Designing a nanobody against cytidine deaminase

The target, cytidine deaminase from an Acidobacteriota bacterium: MSNVPLLELKKLIARAYAPYSDFKVAVIIRDRNGKVANGVNVENASYGLTSCAERNAVFSFVANGLEKPAELFLYTETEAFTAPCGACRQVLMEFDPNLPIVMINRDGEEKRVGIRELVPMPFGPEDLDDAK

The starting binder, a nanobody of 119 residues: QVQLQESGGGLVQAGGSLRLSCAASGSSISLYSVGWYRQAPGKLRELVAAIFTDGSTEYADSVKGRFTISRDNAKNTVYLQMNSLKAEDTAVYYCNASQMVGSYVPFYWGQGTQVTVSS

Folding the sequences together gives this model.
């Protein structure tokens, strides 16, 4: 049986602040003890100040005193799977370079990768460099 | 904690209807978001309908207008009314209940009920 908290991700994503792109992302990180920390993206009109859901979830994870992360669930209301951006990959690698990433689409379909395996994912410098 | 038991599956002709039940015990179903999922052989499991604690609902595009999710708190049960059934609706249907409690997201699955739509 899937352990993805899809309905809670759907509730969480409604809280994302994305007035400029309309692209909302929700993240739940579960630690090895079953505790969770959450994040949604929070955009800024100055795009370099936008904070991604993954980063916000890591900040919450640390601030709430959670231990070693076990899984990260990344949810978008899109048909395609969304991989973490480069900045967020760097943040996640600092935590655990072997962290399982579970990407979930609008229909609840899952794609599971490790953070290191995301190199073959479609991600180019233009996804972030244009915003800097 | 909550335990979930699905029922109401079976064999039905295309164009027919079925009502699935997800009966909860051990806790009030009103405390949970509840989703109906389905999985056909060789396919990924997909969410088909959800009802949230505030009463709002969501449906997969493939079932909109044909399926209705509802909750009866007095019977501690969530229903999936499936109308205008098609062969592609053939699958095992599962219910799932979840909630956020402090820093935990407990969630629970039923054992599943088979729906088979003959053409």
């Amino acid at each position: 049986m899937s352990n993805v908290p899809l309905l809670e991700l759907k509730k969480l994503i409604a809280r994302a602040y994305a007035p400029y792109s309309d692209f909302k992302v929700a993240v739940i990180i579960r630690d090895r003890n079953g505790k969770v920390a959450n994040g949604v993206n929070v955009e800024n009109a100055s795009y370099g100040l936008t904070s991604c859901a993954e980063r916000n979830a890591v900040f919450s994870f640390v601030a709430n005193g959670l231990e070693k992360p076990a899984e990260l669930f990344l949810y978008t209301e899109t048909e395609a799977f969304t991989a973490p951006c480069g900045a967020c990959r760097q943040v996640l690698m600092e935590f655990d370079p072997n962290l399982p990433i579970v990407m979930i689409n609008r229909d609840g379909e899952e794609k599971r990768v490790g953070i290191r395996e995301l190199v073959p994912m479609p991600f180019g410098p233009e996804d972030l460099d244009d915003a800097k | 904690q909550v335990q979930l038991q699905e029922s109401g599956g079976g064999l039905v002709q295309a164009g027919g209807s079925l009502r699935l039940s997800c009966a909860a015990s051990g806790s009030s179903i009103s405390l949970y978001s509840v989703g109906w999922y389905r999985q056909a052989p060789g396919k990924l499991r997909e969410l088909v309908a959800a009802i949230f604690t505030d009463g709002s609902t969501e449906y997969a595009d493939s079932v909109k207008g044909r399926f209705t999710i509802s909750r009866d708190n007095a019977k501690n049960t969530v229903y999936l009314q499936m109308n205008s059934l098609k062969a592609e609706d053939t699958a095992v249907y599962y219910c799932n209940a979840s909630q956020m409690v402090g820093s935990y997201v407990p969630f629970y699955w039923g054992q599943g009920t088979q729906v088979t739509v003959s053409s």

The site centred on the target's N-terminal tail and the helix carrying Leu6, Leu7, Glu8, Lys10 and Lys11. In the starting design, the binder's CDR1 and CDR2 loops met this helix, while CDR3 reached across to the target strand at Gly34 to Val36. The binder's framework covered the tail, part of the helix and the stretch around target Asp107. Residues are numbered sequentially along each chain, not by an antibody scheme. All structures and binding changes here were predicted by computation, not observed in an experiment. Each round was built on, and compared with, the best design so far, called the reference.

1. The short version for Gly35Ser, Ser98Asp and Val105Tyr: much worse predicted binding. In the reference, binder Gly35 in CDR1 grazed target Leu7. In CDR3, Ser98 hydrogen-bonded to target Glu8, and Val105 lay against target Pro5, Glu8 and Val36. The variant had no reliable bound structure. An aspartate beside a glutamate may have been repelled, or the tyrosine may have been too large, but neither was tested alone.

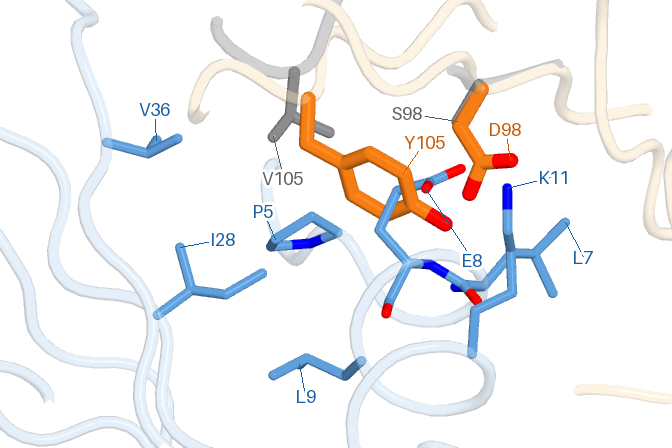
Val105Tyr and Ser98Asp overlaid on the reference pose, with old side chains gray, new ones orange and target residues, including Pro5, Glu8 and Val36, blue. Only one of the repeated predictions is pictured each time, with dashes for its possible hydrogen bonds; the text follows the consensus of the predictions, so the two can differ.

2. Think of Ser33Phe, Ser98Tyr and Phe107Asn as a large predicted downgrade to binding. Binder Ser33 in CDR1 had touched target Leu7, and binder Phe107 in CDR3 had covered target Asn3 and Val4. No convincing complex emerged. Two rings in place of serines plausibly crowded the helix, while asparagine offered the tail less surface.

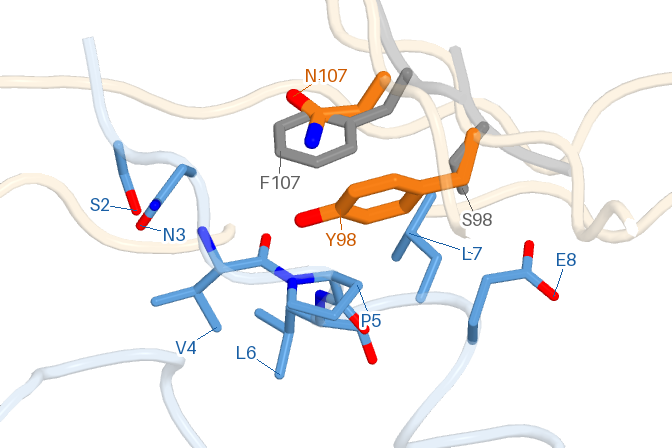
Phe107Asn and Ser98Tyr overlaid on the reference pose, beside target Ser2 through Glu8.

3. With Phe52Tyr and Val105Asn on the binder, predicted affinity roughly matched the reference. In CDR2, Tyr52 kept the ring's contacts with target Leu7 and Lys11 but lost Lys10. Binder Asn105 stayed against target Val36 and traded packing at Pro5 and Glu8 for a hydrogen bond to target Arg30. Gains and losses may have cancelled, and neither change was kept.

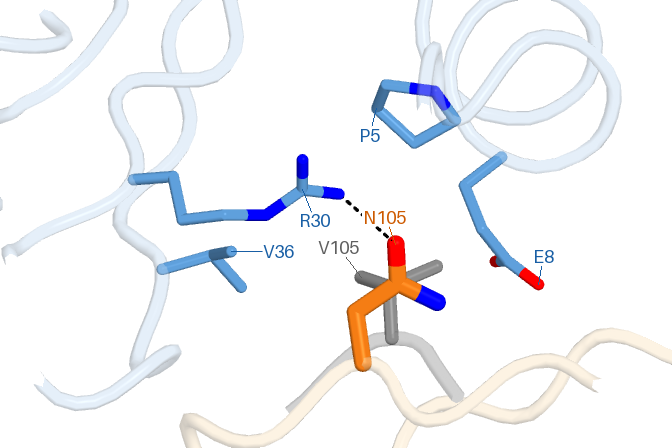
Val105Asn with target Pro5, Glu8, Arg30 and Val36.

4. Introducing Phe52Leu and Tyr104Met gave a steep decline in modelled binding. Binder Phe52 had rested on target Leu7, Lys10 and Lys11, and Tyr104 in CDR3 on target Gly34 and Lys35. The variant could not be placed with confidence. Flat rings pack well along the hydrocarbon part of lysine, so hydrophobicity alone may have been a poor substitute.

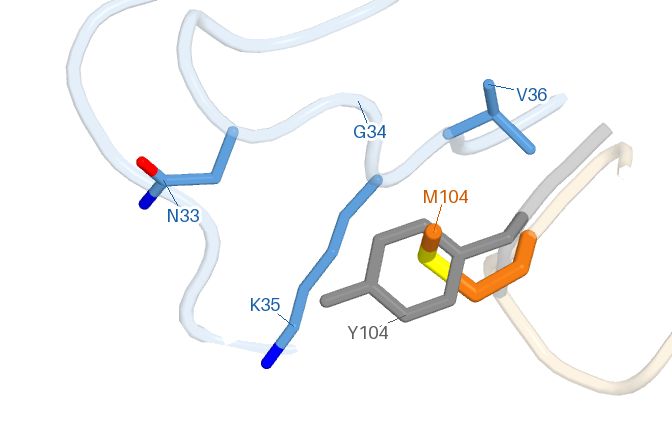
Tyr104Met with target Asn33 through Val36.

5. If Ser98Tyr, Tyr104Ile and Phe107Leu were engineered into the binder, the prediction was a far looser partner for the target. These changes removed the rings that met the target's strand and tail, along with the serine bonded to target Glu8. With no dependable structure, the possible costs of lost packing and added bulk could not be separated.

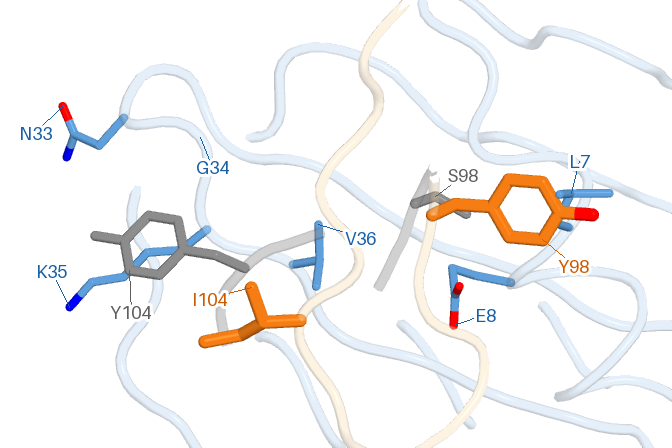
Tyr104Ile and Ser98Tyr overlaid on the reference pose, near target Leu7, Glu8, Gly34 and Lys35.

6. The short version for Phe52Ile, Ser103Tyr and Val105Thr: binding was predicted to be far weaker. Ser103 in CDR3 had formed a backbone-to-backbone hydrogen bond with target Val36. Such a bond needs no particular side chain, although a bulky one could disturb its geometry. The binder also lost its ring at 52 and gained polarity at 105. Its placement was uncertain, leaving the cause open.

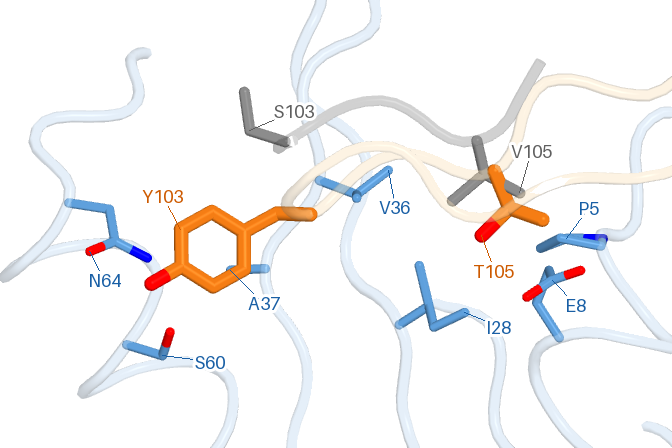
Val105Thr and Ser103Tyr overlaid on the reference pose, near target Pro5, Glu8, Val36 and Asn64.

7. Think of Ser33Asp and Ser103Thr as a predicted upgrade to binding. Binder Asp33 kept the contact with target Leu7 and added packing and a salt bridge with target Lys11, despite lying near the like-charged Glu8. Binder Thr103 preserved the backbone bond to target Val36 and reached Asn64. Elsewhere, binder Ala50, Ser98 and Met100 gained packing against target Leu7, Glu8 and Ile28 respectively, while binder Phe52 lost target Lys10 and binder Tyr104 lost target Gly34. The salt bridge was an attractive explanation, though not an isolated one. Both changes entered the new reference.

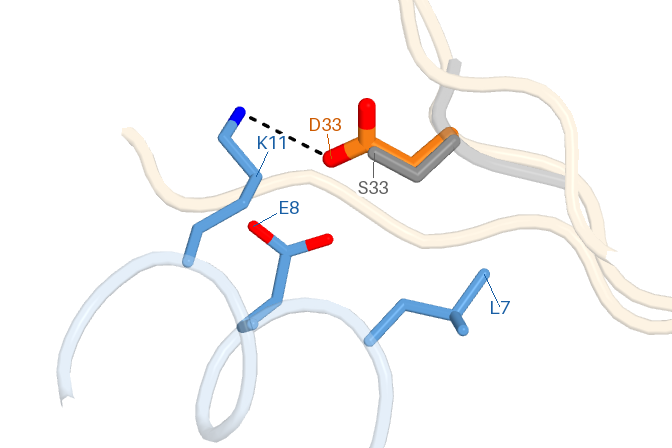
Ser33Asp with target Leu7, Glu8 and Lys11.

8. With Gly35Phe and Ser98Tyr on the binder, computed affinity fell far below the reference. Both original residues were small and faced the target helix, the glycine near Leu7 and the serine against Glu8. No trustworthy pose was found. There may simply have been no room for aromatic rings here.

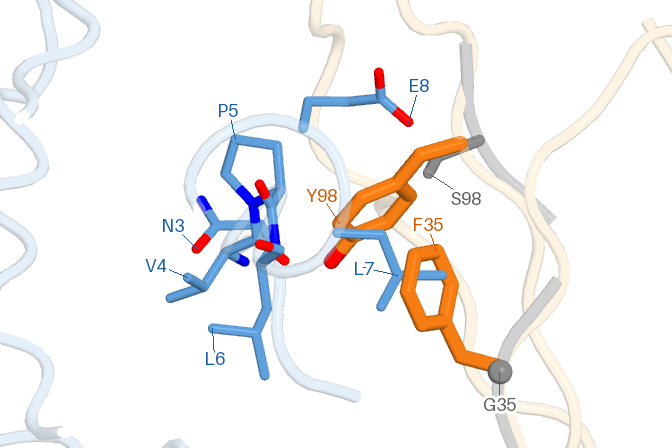
Ser98Tyr and Gly35Phe overlaid on the reference pose, beside target Asn3 through Glu8.

9. Introducing Asp33Lys, Phe52Ile and Thr103Leu brought a large decline in predicted binding. The charge reversal put a binder lysine where aspartate had paired with target Lys11, probably turning attraction into repulsion. However, the ring over target Leu7 and the threonine beside target Asn64 went too, and there was no reliable complex to inspect.

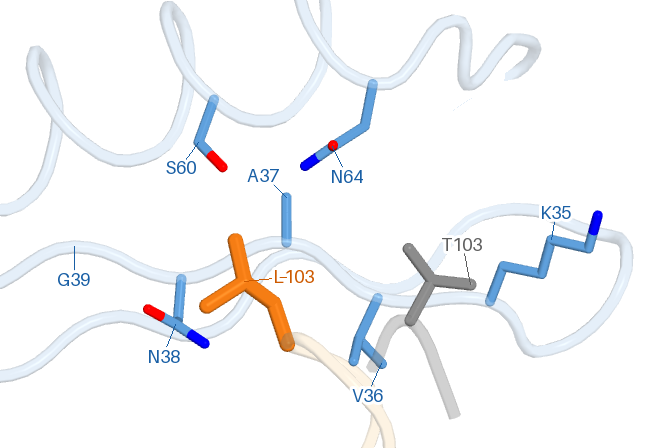
Thr103Leu overlaid on the reference pose, near target Lys35, Val36 and Asn64.

10. If Met100Asn and Tyr104Asp were built in, the target was expected to find the binder a much looser partner. Met100 in CDR3 had lain against target Glu8 and Ile28, whereas asparagine only brushed Glu8 and Asn38. Binder Ser98 also lost its packing on target Glu8. Binder Asp104 stayed against target Lys35 and formed a salt bridge with it, which apparently could not make up for losing the methionine and the ring.

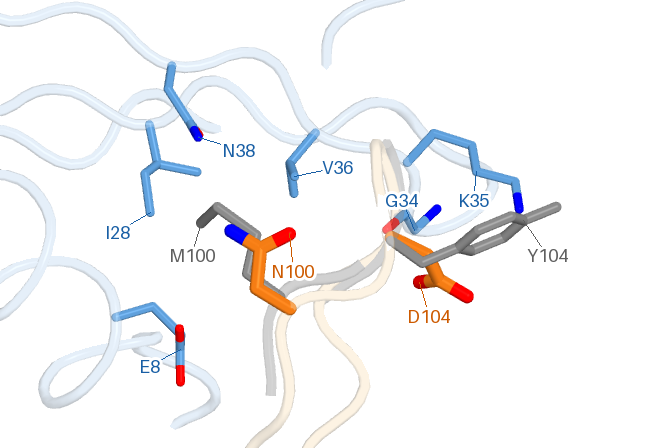
Met100Asn and Tyr104Asp with target Glu8, Ile28, Lys35 and Asn38.

11. The short version for Phe52Met, Tyr104Leu and Phe107Gln: much poorer modelled binding. In the reference, these binder rings met target Leu7 and Lys11, Lys35, and Asn3 and Arg30, respectively. The variant found no well-defined position. As in rounds 4 and 5, the result suggested a need for broad aromatic surfaces without showing which mattered most.

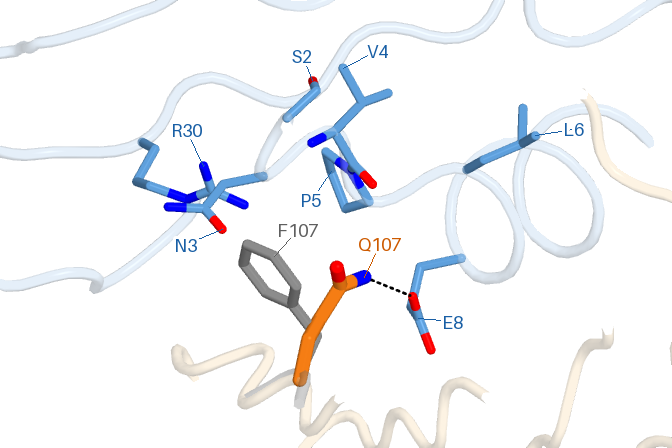
Phe107Gln with target Ser2, Asn3, Val4 and Arg30.

12. Think of Asp33Ala and Phe107Tyr as a major downgrade to modelled binding. Binder Ala33 still touched target Leu7 but lost the packing and salt bridge with Lys11. Binder Tyr107 shifted onto target Val4 and Pro5, hydrogen-bonding to the Val4 backbone and to Glu8. Among other adjustments, binder Gln99 gained a backbone hydrogen bond to target Glu8, and binder Ala50 left target Leu7. The new bonds did not rescue the design, which hinted that the lost charge pair mattered, although the tyrosine could also have carried a cost.

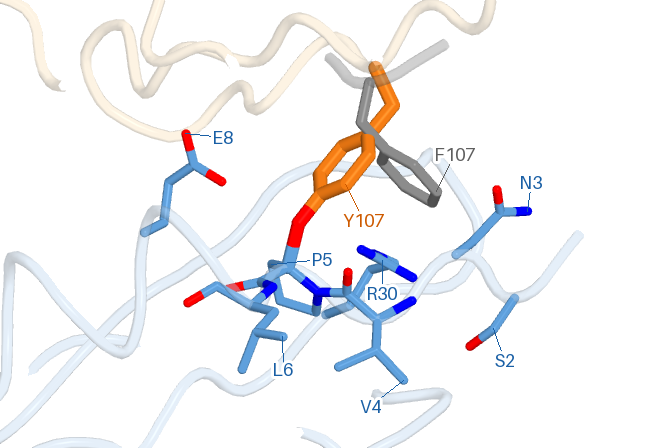
Phe107Tyr with target Asn3, Val4, Pro5, Glu8 and Arg30.

13. With Met100Arg, Thr103Ser and Val105Ile on the binder, predicted affinity increased relative to the reference. Binder Val105 had by then been packing only on target Val36, and the larger isoleucine also reached Pro5 and Glu8. The restored binder Ser103 kept its backbone bond and lay against target Lys35, while binder Tyr104 regained target Gly34. Binder Arg100 made only glancing contacts, and Ser98 lost its hydrogen bond and packing with target Glu8. Binder Asp33 stopped packing on target Lys11 but kept the salt bridge. Better filling by isoleucine was a plausible, unproven reason for the gain. All three changes were carried forward alongside Asp33.

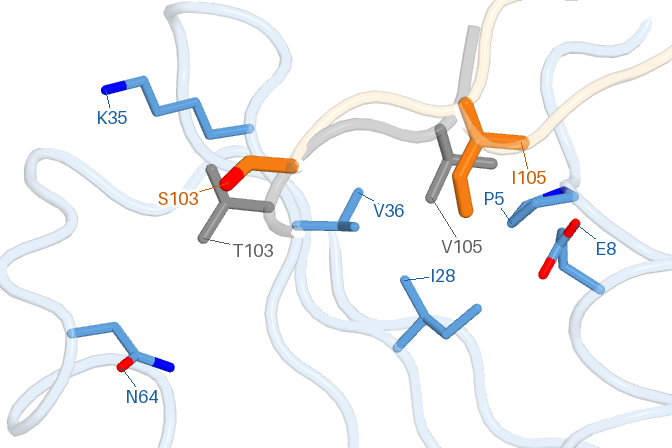
Val105Ile and Thr103Ser with target Pro5, Glu8, Lys35 and Val36.

14. Introducing Ala50Val, Glu58Gln and Ser98Trp produced a sharp decline in computed binding. In CDR2, Ala50 had sat against target Leu7, and Glu58 had formed a salt bridge with target Lys10. The variant bound in a different pose, with all three new residues near target Pro122 and the tryptophan also against Met121. Extra bulk beside the helix and a lost charge pair may have made the original arrangement unfavorable.

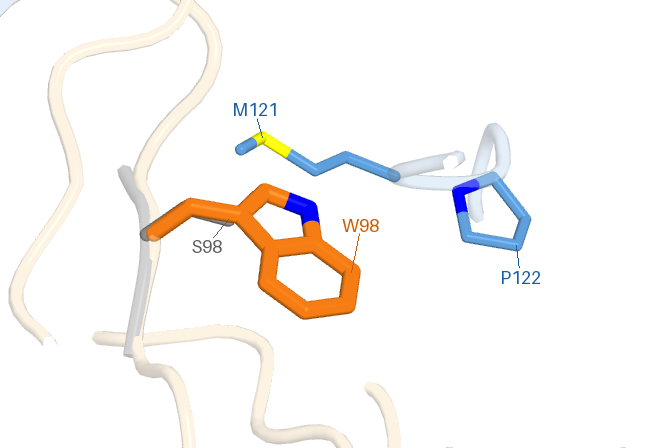
Ser98Trp near target Met121 and Pro122, with the reference binder overlaid on the variant.

15. If Val34Ile and Phe52Asp were engineered in, the binder was predicted to become a far looser partner. Val34 in CDR1 had scarcely reached target Leu7, whereas binder Phe52 had covered both Leu7 and Lys11. No credible pose remained. Replacing a ring with a charge next to leucine seemed the likelier problem, even with a lysine nearby.

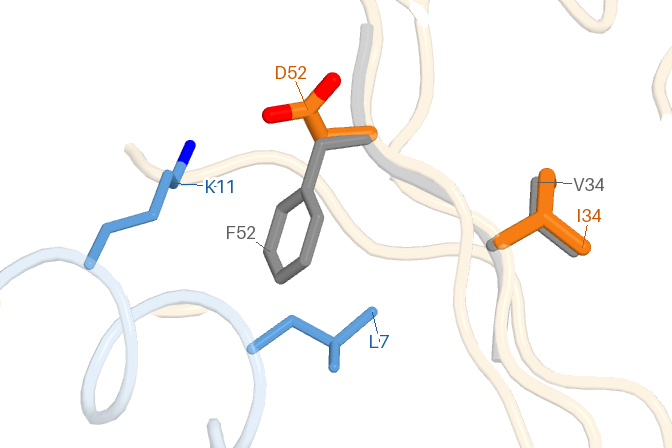
Phe52Asp and Val34Ile overlaid on the reference pose, beside target Leu7 and Lys11.

16. The short version for Asp33Ile, Arg100His and Ser103Val: binding was expected to be much worse. Isoleucine could not maintain the salt bridge to target Lys11, and valine replaced the serine whose backbone paired with target Val36. Binder Arg100 had made little contact. The lost charge was a reasonable suspect, but the complex was too uncertain to settle the matter.

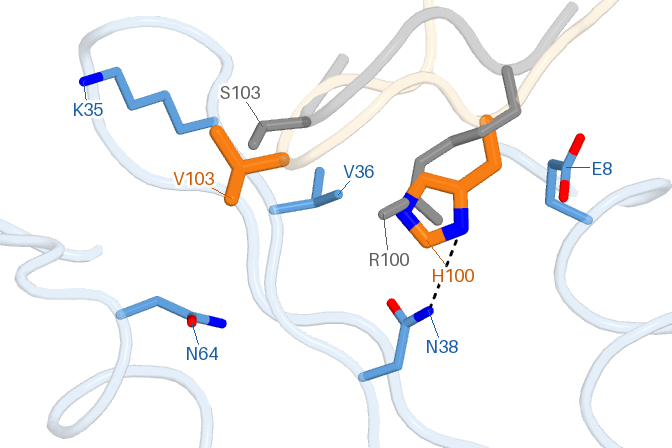
Ser103Val and Arg100His with target Glu8, Lys35, Val36, Asn38 and Asn64.

17. Think of Asp33Asn and Ile105Val as a large downgrade to expected binding. Asparagine kept roughly the shape of the residue facing target Lys11 but removed its charge, and valine shortened the side chain spanning target Pro5, Glu8 and Val36. The binder could no longer be positioned reliably. The contacts did not fully explain so severe an effect, since the starting design had found a pose with a neutral residue at 33 and valine at 105.

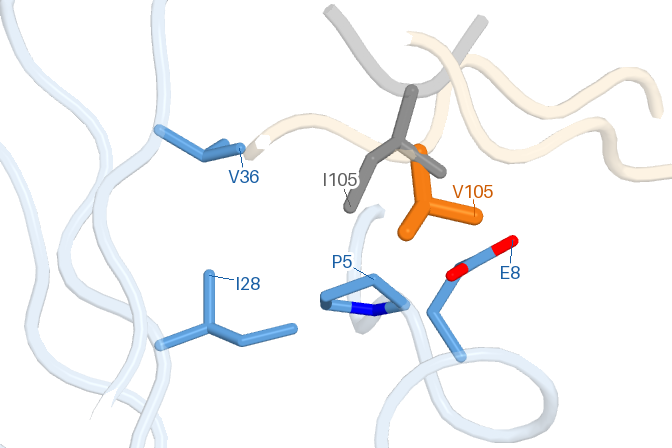
Ile105Val overlaid on the reference pose, near target Pro5, Glu8, Ile28 and Val36.

The best design came from round 13 and differed from the start by Ser33Asp, Met100Arg and Val105Ile. It was predicted to bind far better than the starting design, with a confidently modelled interface.

Its sequence: QVQLQESGGGLVQAGGSLRLSCAASGSSISLYDVGWYRQAPGKLRELVAAIFTDGSTEYADSVKGRFTISRDNAKNTVYLQMNSLKAEDTAVYYCNASQRVGSYIPFYWGQGTQVTVSS

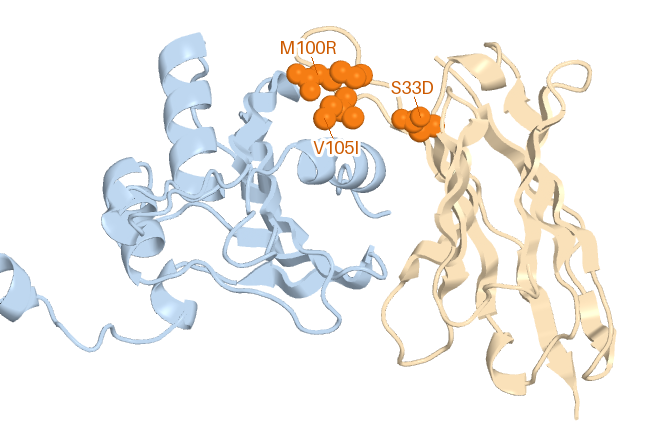
The whole final complex, with the target pale blue, the binder pale orange and the side chains that differ from the start as orange spheres.

Against the target helix, the predictions favored nonpolar cover for Leu6 and Leu7, bordered by acidic partners for the lysines. Binder Tyr37, Leu47, Ala50 and an aromatic ring at 52 supplied the cover, while binder Asp33 and Glu58 paired with target Lys11 and Lys10. Along the target strand, they favored serine or threonine at binder 103, with its backbone bonded to target Val36, followed by tyrosine at 104 and isoleucine at 105. Binder Phe107 and the unvaried framework residues Arg45, Tyr94 and Trp109 held the target's tail.

Because changes always came in groups, these preferences remained inferences. On that basis, the predictions favored avoiding large rings at binder 35 and 98, nonaromatic replacements at 52, 104 and 107, and any loss of the negative charge at 33.